The starting design is a helical minibinder of 77 residues, modelled against the phosphohistidine phosphatase SixA from Bacteroidota.

Target sequence: MKTLIIIRHAKAEQGSGKDIERKLTERGHRNAIQMAEKLKAGGYKIDKIFSSPSERTLQTTRHFAEVFGVMANHIRYFESLYLGDVLAISETICWLYQHENVHTLAIVGHNPGVTNFVNDLTHSTINSIPTSGIAVLRIDTDHWDHFATAPKSLEAVLSPKDEN

Starting design: NPYLDFMAELDLMDQEVDDAGVENMSAEERAAFLAKMRERLEAVYQKTLAEMKANGASEEQIALLKKQYEYQLQGFQ

In silico complex, binder last:
């Protein structure tokens, strides 16, 4: 059984300038930490993180890595994850085909791609994963190279708003 | 890149819906807010579609844009 944790970046500034450079707001930083702690308190682990290279996803990734103790050499950035669609996200899984010691992968990305990815894989109808939102998928295989055909289920959806 | 600009706009719109707290609105307020979001989505979609066609986008690229638009539209119901 493999676990795939899909994370939408935390709340980011809505200013002028280049989209890729948008940073987390102060609230975004706090929410990212809270959600990483909530995920850890739920008993989840993270062996590797795949992330979009945008500033807002990088900052979100750093918070999750710090809370889970994920070392820098276990974090990989993919240009294709920057505003990536379902295909782009799916293709990053191929990188794990030679890494059988990864049981739990986290992917930090953007809407709508992360929401669409979760829905397409699990046949779910999630409206929108909010910023800092998390979807936990179970992949019924022992090997990542069986990912395309393995049964997939949605185990949990976590949101900052669910705590209130 | 008009496709990436479209996808960036969708990410911003999703954050705006989340920030607005539509689950805490009255049914009338939520309907009015989402109707405006659908209007914006349509405008951005049509602008992007025109730009992509002008740049010689393939039928496959146009179909991908439409698929993303339709996914986002579901979220604004």
């Amino acid at each position: 059984m493999k676990t795939l944790i899909i994370i939408r970046h935390a709340k980011a500034e809505q200013g002028s300038g280049k989209d890729i450079e948008r940073k987390l707001t102060e609230r975004g930083h706090r929410n990212a930490i809270q959600m990483a702690e909530k995920l850890k308190a739920g008993g989840y682990k993270i062996d590797k993180i795949f992330s979009s290279p945008s500033e807002r996803t990088l900052q979100t990734t750093r918070h999750f890595a710090e809370v889970f103790g994920v070392m820098a050499n276990h974090i990989r950035y993919f240009e294709s994850l920057y505003l990536g669609d379902v295909l782009a996200i799916s293709e990053t899984i191929c990188w794990l085909y030679q890494h059988e010691n990864v049981h739990t992968l986290a992917i930090v990305g953007h809407n709508p791609g992360v929401t669409n990815f979760v829905n397409d894989l699990t046949h779910s109808t999630i409206n929108s994963i909010p910023t800092s939102g998390i979807a936990v998928l179970r992949i019924d295989t022992d090997h990542w190279d069986h990912f395309a055909t393995a049964p997939k289920s949605l185990e949990a959806v976590l949101s900052p708003k669910d705590e209130n | 890149n008009p496709y990436l600009d479209f996808m960036a706009e969708l990410d911003l719109m999703d954050q705006e819906v989340d920030d607005a707290g539509v689950e805490n609105m009255s049914a009338e307020e939520r309907a009015a807010f989402l109707a405006k979001m659908r209007e914006r989505l349509e405008a951005v979609y049509q602008k992007t579609l025109a730009e992509m066609k002008a740049n010689g986008a393939s039928e496959e690229q146009i179909a991908l844009l439409k698929k993303q638009y339709e996914y986002q539209l579901q979220g604004f119901q």

The binder lays its first helix across a largely polar surface of the target. Its Asp11 forms salt bridges with the target's Arg8 and Arg56 and hydrogen-bonds to His9, while its Met7 and Leu10 rest on the target's Pro112. From the third helix, Gln68 and Tyr71 reach the target's Asn116. These structures, and every verdict on whether a change helps or hinders binding, come from computation rather than measurement.

The first round makes the change D18E in the first helix, where aspartate lies against the target's Pro130. Affinity is expected to rise greatly, and the variant becomes the running best. Glutamate forms salt bridges with the target's Arg8 and Lys11, packs against Pro130 and Thr131, and hydrogen-bonds to the side chain and backbone of Thr131. The extra methylene apparently brings the charge within reach of these partners.

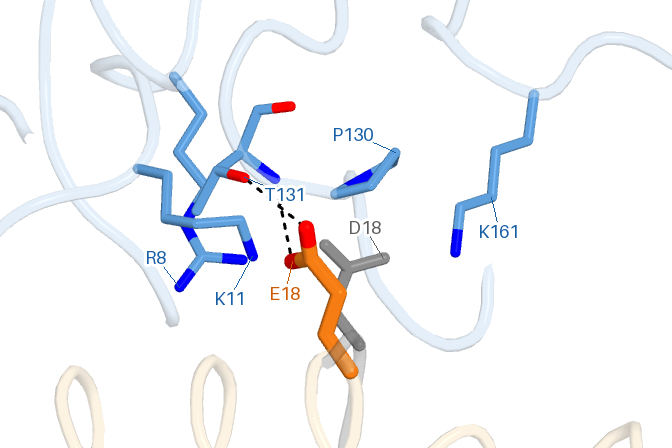
D18E beside the target's Arg8, Lys11, Pro130 and Thr131, with the old side chain gray, the new one orange and target residues blue. In every panel, a dashed line is a polar contact in that particular model; the text follows the consensus of the predictions, so the two can differ.

Next, D14F replaces an aspartate that hydrogen-bonds to the target's Asn111. This variant is predicted to bind much more weakly and is dropped. Phenylalanine leans on the target's Ser128 but loses the bond to Asn111, suggesting that a bulky nonpolar ring suits this polar spot poorly.

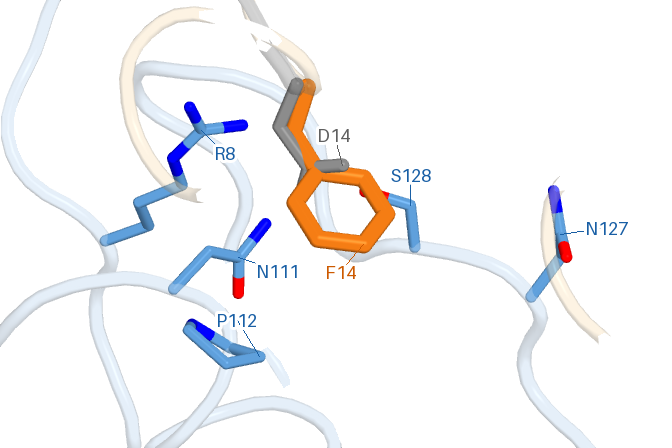
D14F with the target's Arg8, Asn111 and Ser128.

In the third helix, G75S alters a glycine that only grazes the target's Asn127. The change is expected to enhance affinity and is carried forward. Serine's contact is just as faint, so the interface offers no clear explanation, although replacing a flexible glycine may steady the helix.

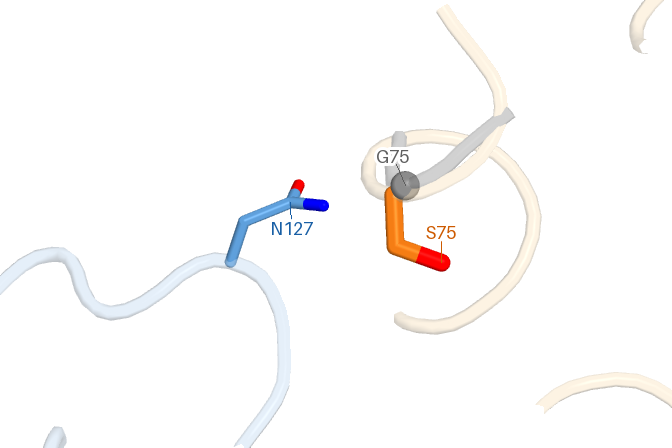
G75S near the target's Asn127.

L10F exchanges the leucine resting on the target's Pro112 for an aromatic residue. Weaker binding is predicted, so leucine stays. The ring still meets Pro112, but the binder's Leu4 loses its packing against the target's Tyr82 and Leu83, perhaps because the larger side chain shifts the helix.

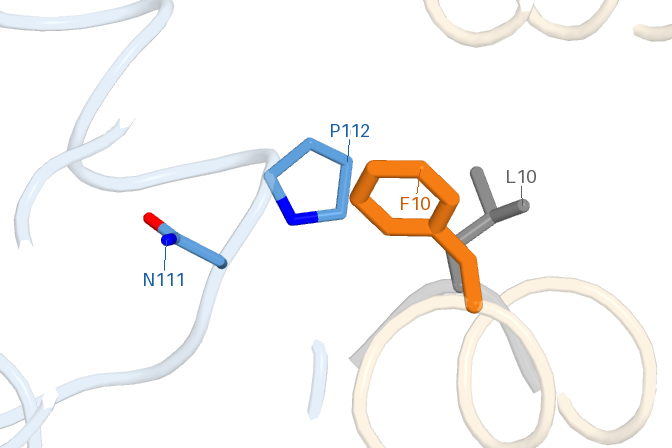
L10F with the target's Asn111 and Pro112.

With D19Q, the binder gives up an aspartate that forms a salt bridge with the target's Lys11. A large fall in affinity is expected, and the change is discarded. Glutamine still touches Lys11 and hydrogen-bonds to the target's Gln14, but these neutral contacts probably cannot replace the charge pair.

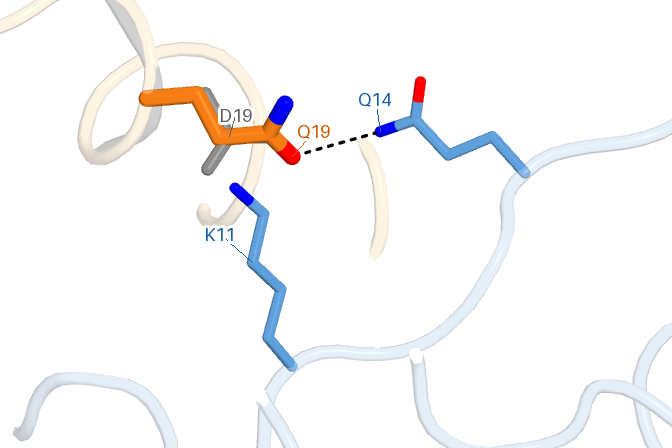
D19Q with the target's Lys11 and Gln14.

E18R reverses the charge of the glutamate that engages the target's Arg8, Pro130 and Thr131. Predicted binding is far weaker than for the running best. The model cannot place this variant reliably, so its contacts are unknown, but repulsion from Arg8 and Lys11 is a plausible cause.

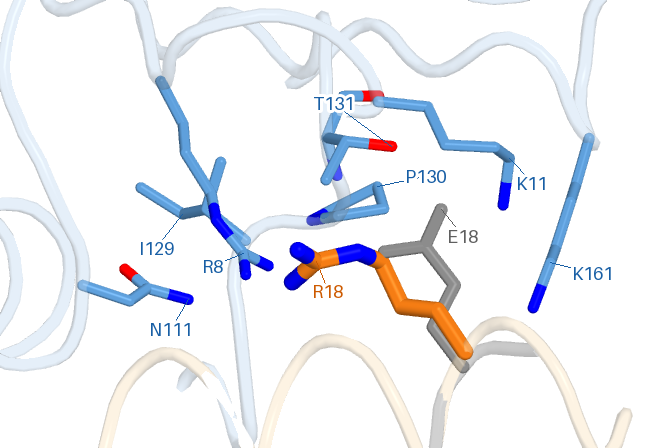
E18R, laid onto the earlier design's pose, with the target's Arg8, Lys11 and Thr131.

Position 10 is revisited with L10R, again replacing the leucine on the target's Pro112. The change is expected to reduce affinity sharply and is not kept. Arginine maintains contact with the proline, but the binder's Leu4 again loses Tyr82 and Leu83. Both longer replacements may disturb the seating of the helix, with charge an added burden here.

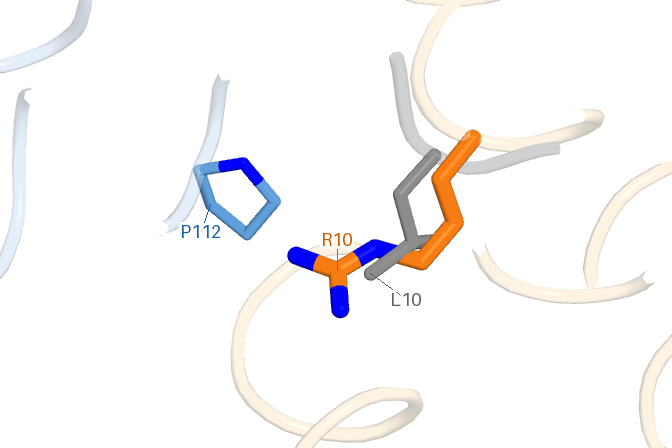
L10R against the target's Pro112.

E23F alters a binder loop, where glutamate just brushes the target's Lys161. Predicted affinity is essentially unchanged, and the running best stands. Phenylalanine finds no lasting partner, consistent with a position at the fringe of the interface.

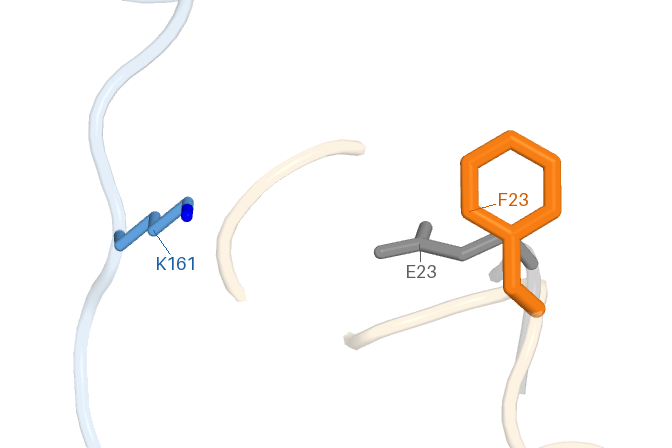
E23F near the target's Lys161.

E18D restores the original aspartate in place of the glutamate bound to the target's Arg8 and Thr131. The variant is predicted to bind more weakly, so glutamate is retained. Aspartate loses the salt bridge and hardly reaches Pro130 or Thr131, which implies that the charge needs sufficient length behind it.

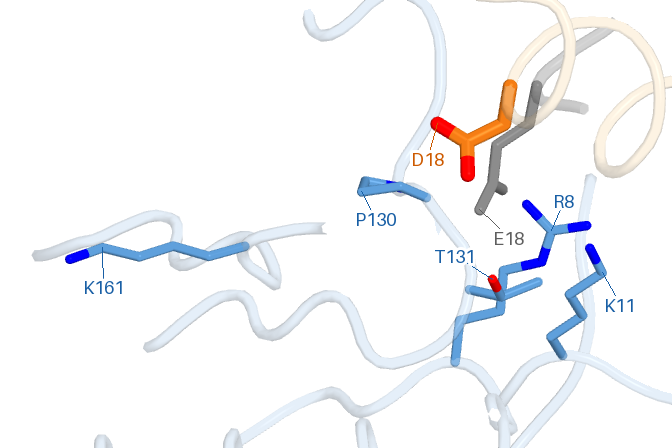
E18D with the target's Arg8, Lys11, Pro130 and Thr131.

E16D shortens a first-helix glutamate that makes only glancing contact with the target's Gln14. Affinity is expected to stay about level, and the change is not adopted. Aspartate gains a hydrogen bond to Gln14 while the binder's Gln15 loses contact with the target's Lys11, and these effects may cancel.

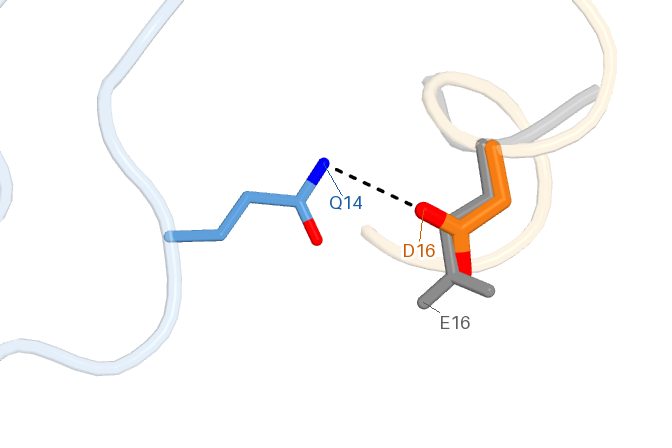
E16D beside the target's Gln14.

E18T puts a short, neutral residue in place of the glutamate that pairs with the target's Arg8 and bonds to Thr131. The prediction is for much weaker binding, leaving the running best intact. No dependable pose emerges, though threonine presumably lacks both the charge and the reach of glutamate.

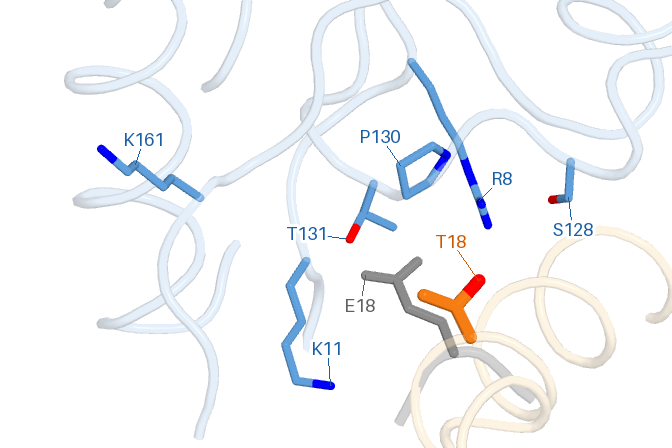
E18T with the target's Arg8, Lys11, Pro130 and Thr131.

Q15M replaces a glutamine that packs against the target's Lys11 and Thr131 and hydrogen-bonds to the backbone of Ala12. Reduced affinity is expected, and glutamine remains. Methionine preserves that packing and adds the target's Gln14, but the backbone bond is gone, and the binder's Leu12 parts from the target's Arg22. The amide seems to matter more than the added packing.

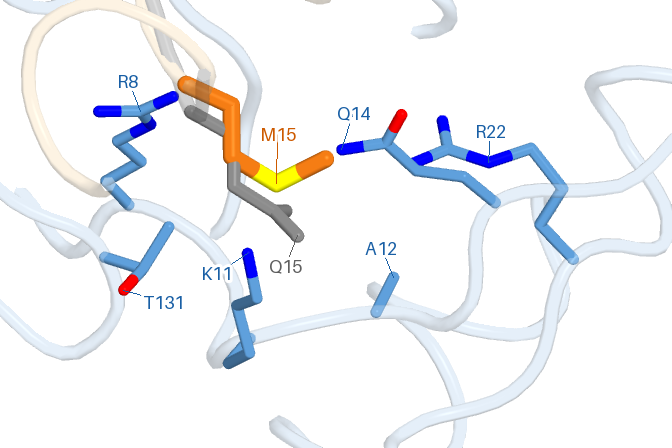
Q15M with the target's Lys11, Ala12, Gln14 and Thr131.

D14S changes the aspartate that now hydrogen-bonds to the target's Asn111 and Ser128. The design is predicted to bind more tightly and becomes the running best. Serine keeps both partners and adds the target's Arg8, while the binder's Asp11 gains backbone hydrogen bonds involving Arg8 and Asn111. A small hydroxyl group may let the helix settle closer without sacrificing polar contacts.

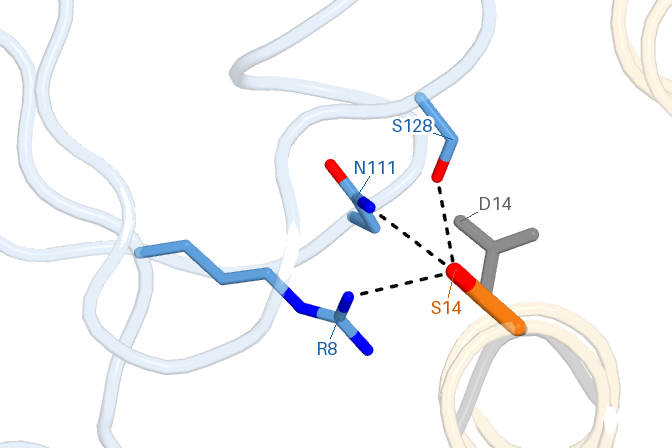
D14S with the target's Arg8, Asn111 and Ser128.

E18Y introduces an aromatic ring where glutamate bridges the target's Arg8 and Lys11 and bonds to Thr131. This is expected to reduce affinity greatly and is set aside. Tyrosine retains only the packing on Pro130, so bulk appears to be no substitute for a well-placed carboxylate.

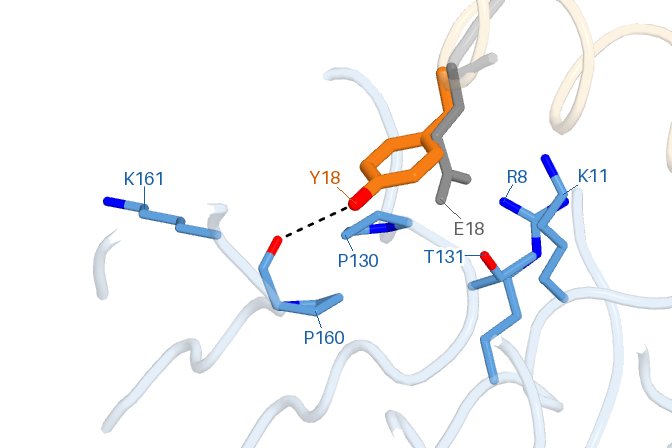
E18Y with the target's Arg8, Lys11, Pro130 and Thr131.

Q72M changes a third-helix glutamine that scarcely meets the target's Pro112. Binding is predicted to be much the same, and the running best is unaltered. Methionine is equally marginal, probably too far from the proline to exploit its nonpolar character.

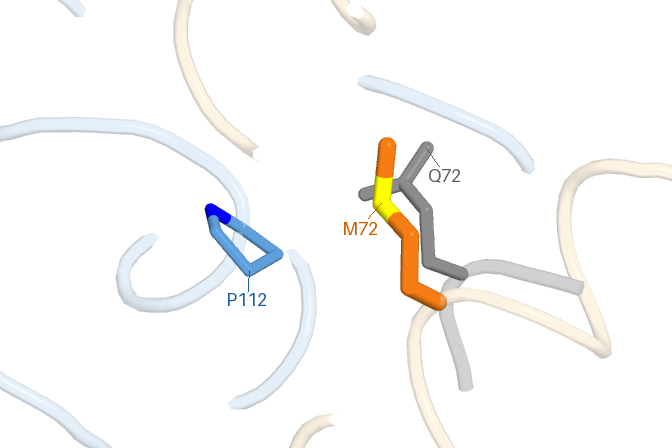
Q72M near the target's Pro112.

At the neighbouring position, Y71R replaces a tyrosine lying against the target's Asn116. Enhanced affinity is expected, and the change joins the running best. Arginine packs against Asn116, hydrogen-bonds to it and forms a salt bridge with the target's Asp120, while the binder's Gln68 gains a bond to the target's Asp85. A long, positive side chain likely complements this acidic patch.

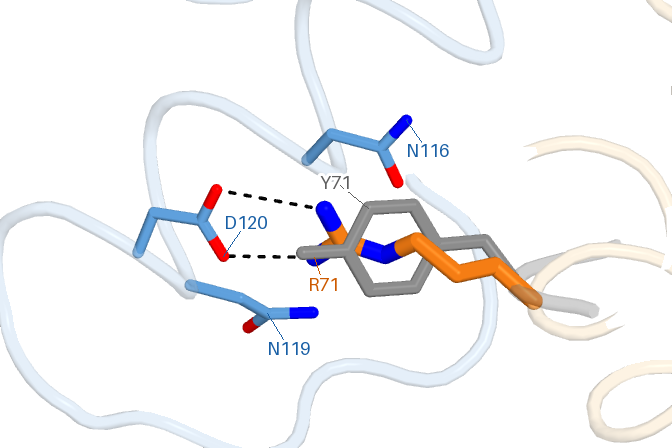
Y71R with the target's Asn116, Asn119 and Asp120.

S14G removes the side chain that hydrogen-bonds to the target's Arg8, Asn111 and Ser128. The variant is predicted to bind more weakly, so serine is kept. Glycine makes only slight contact with Arg8, and the binder's Asp11 loses its hold on Asn111. Small size alone thus seems insufficient without the hydroxyl, and glycine may also loosen the helix.

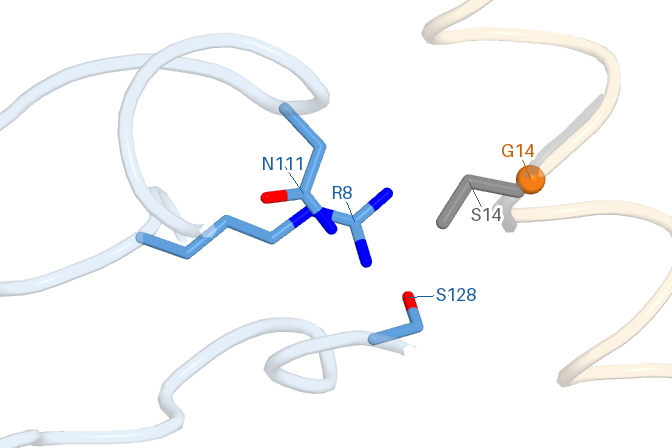
S14G with the target's Arg8, Asn111 and Ser128.

The best design overall carries D14S+D18E+Y71R+G75S. It is predicted to bind much more tightly than the starting design, with a confidently modelled interface.

Final design: NPYLDFMAELDLMSQEVEDAGVENMSAEERAAFLAKMRERLEAVYQKTLAEMKANGASEEQIALLKKQYERQLQSFQ

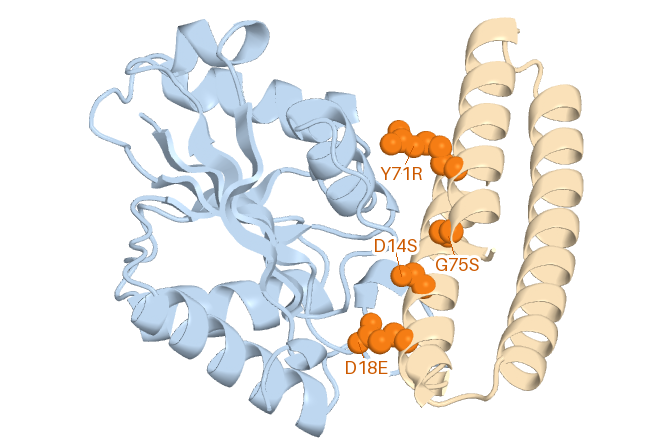
The final complex, with the target pale blue, the binder pale orange and the side chains that differ from the start as orange spheres.

For this target, the predictions favor a first helix that presents acidic side chains to the basic patch of Arg8, Lys11 and Arg56. Binder position 18 does best with glutamate, which combines negative charge with reach, and position 19 prefers aspartate to neutral glutamine. The binder's Asp11 is central to the modelled contacts, although it is never varied. Among these acids, a small serine at position 14 and a glutamine at position 15 supply hydrogen bonds, while leucine at position 10 fits the target's Pro112. On the third helix, the predictions favor arginine at position 71, facing the target's Asn116 and Asp120, and serine over glycine at position 75. Binder positions 16, 23 and 72 tolerate the changes tried. The choices to avoid are shorter, neutral or positive residues at 18, a ring or a glycine at 14, larger side chains at 10, and the loss of the amide at 15 or the charge at 19.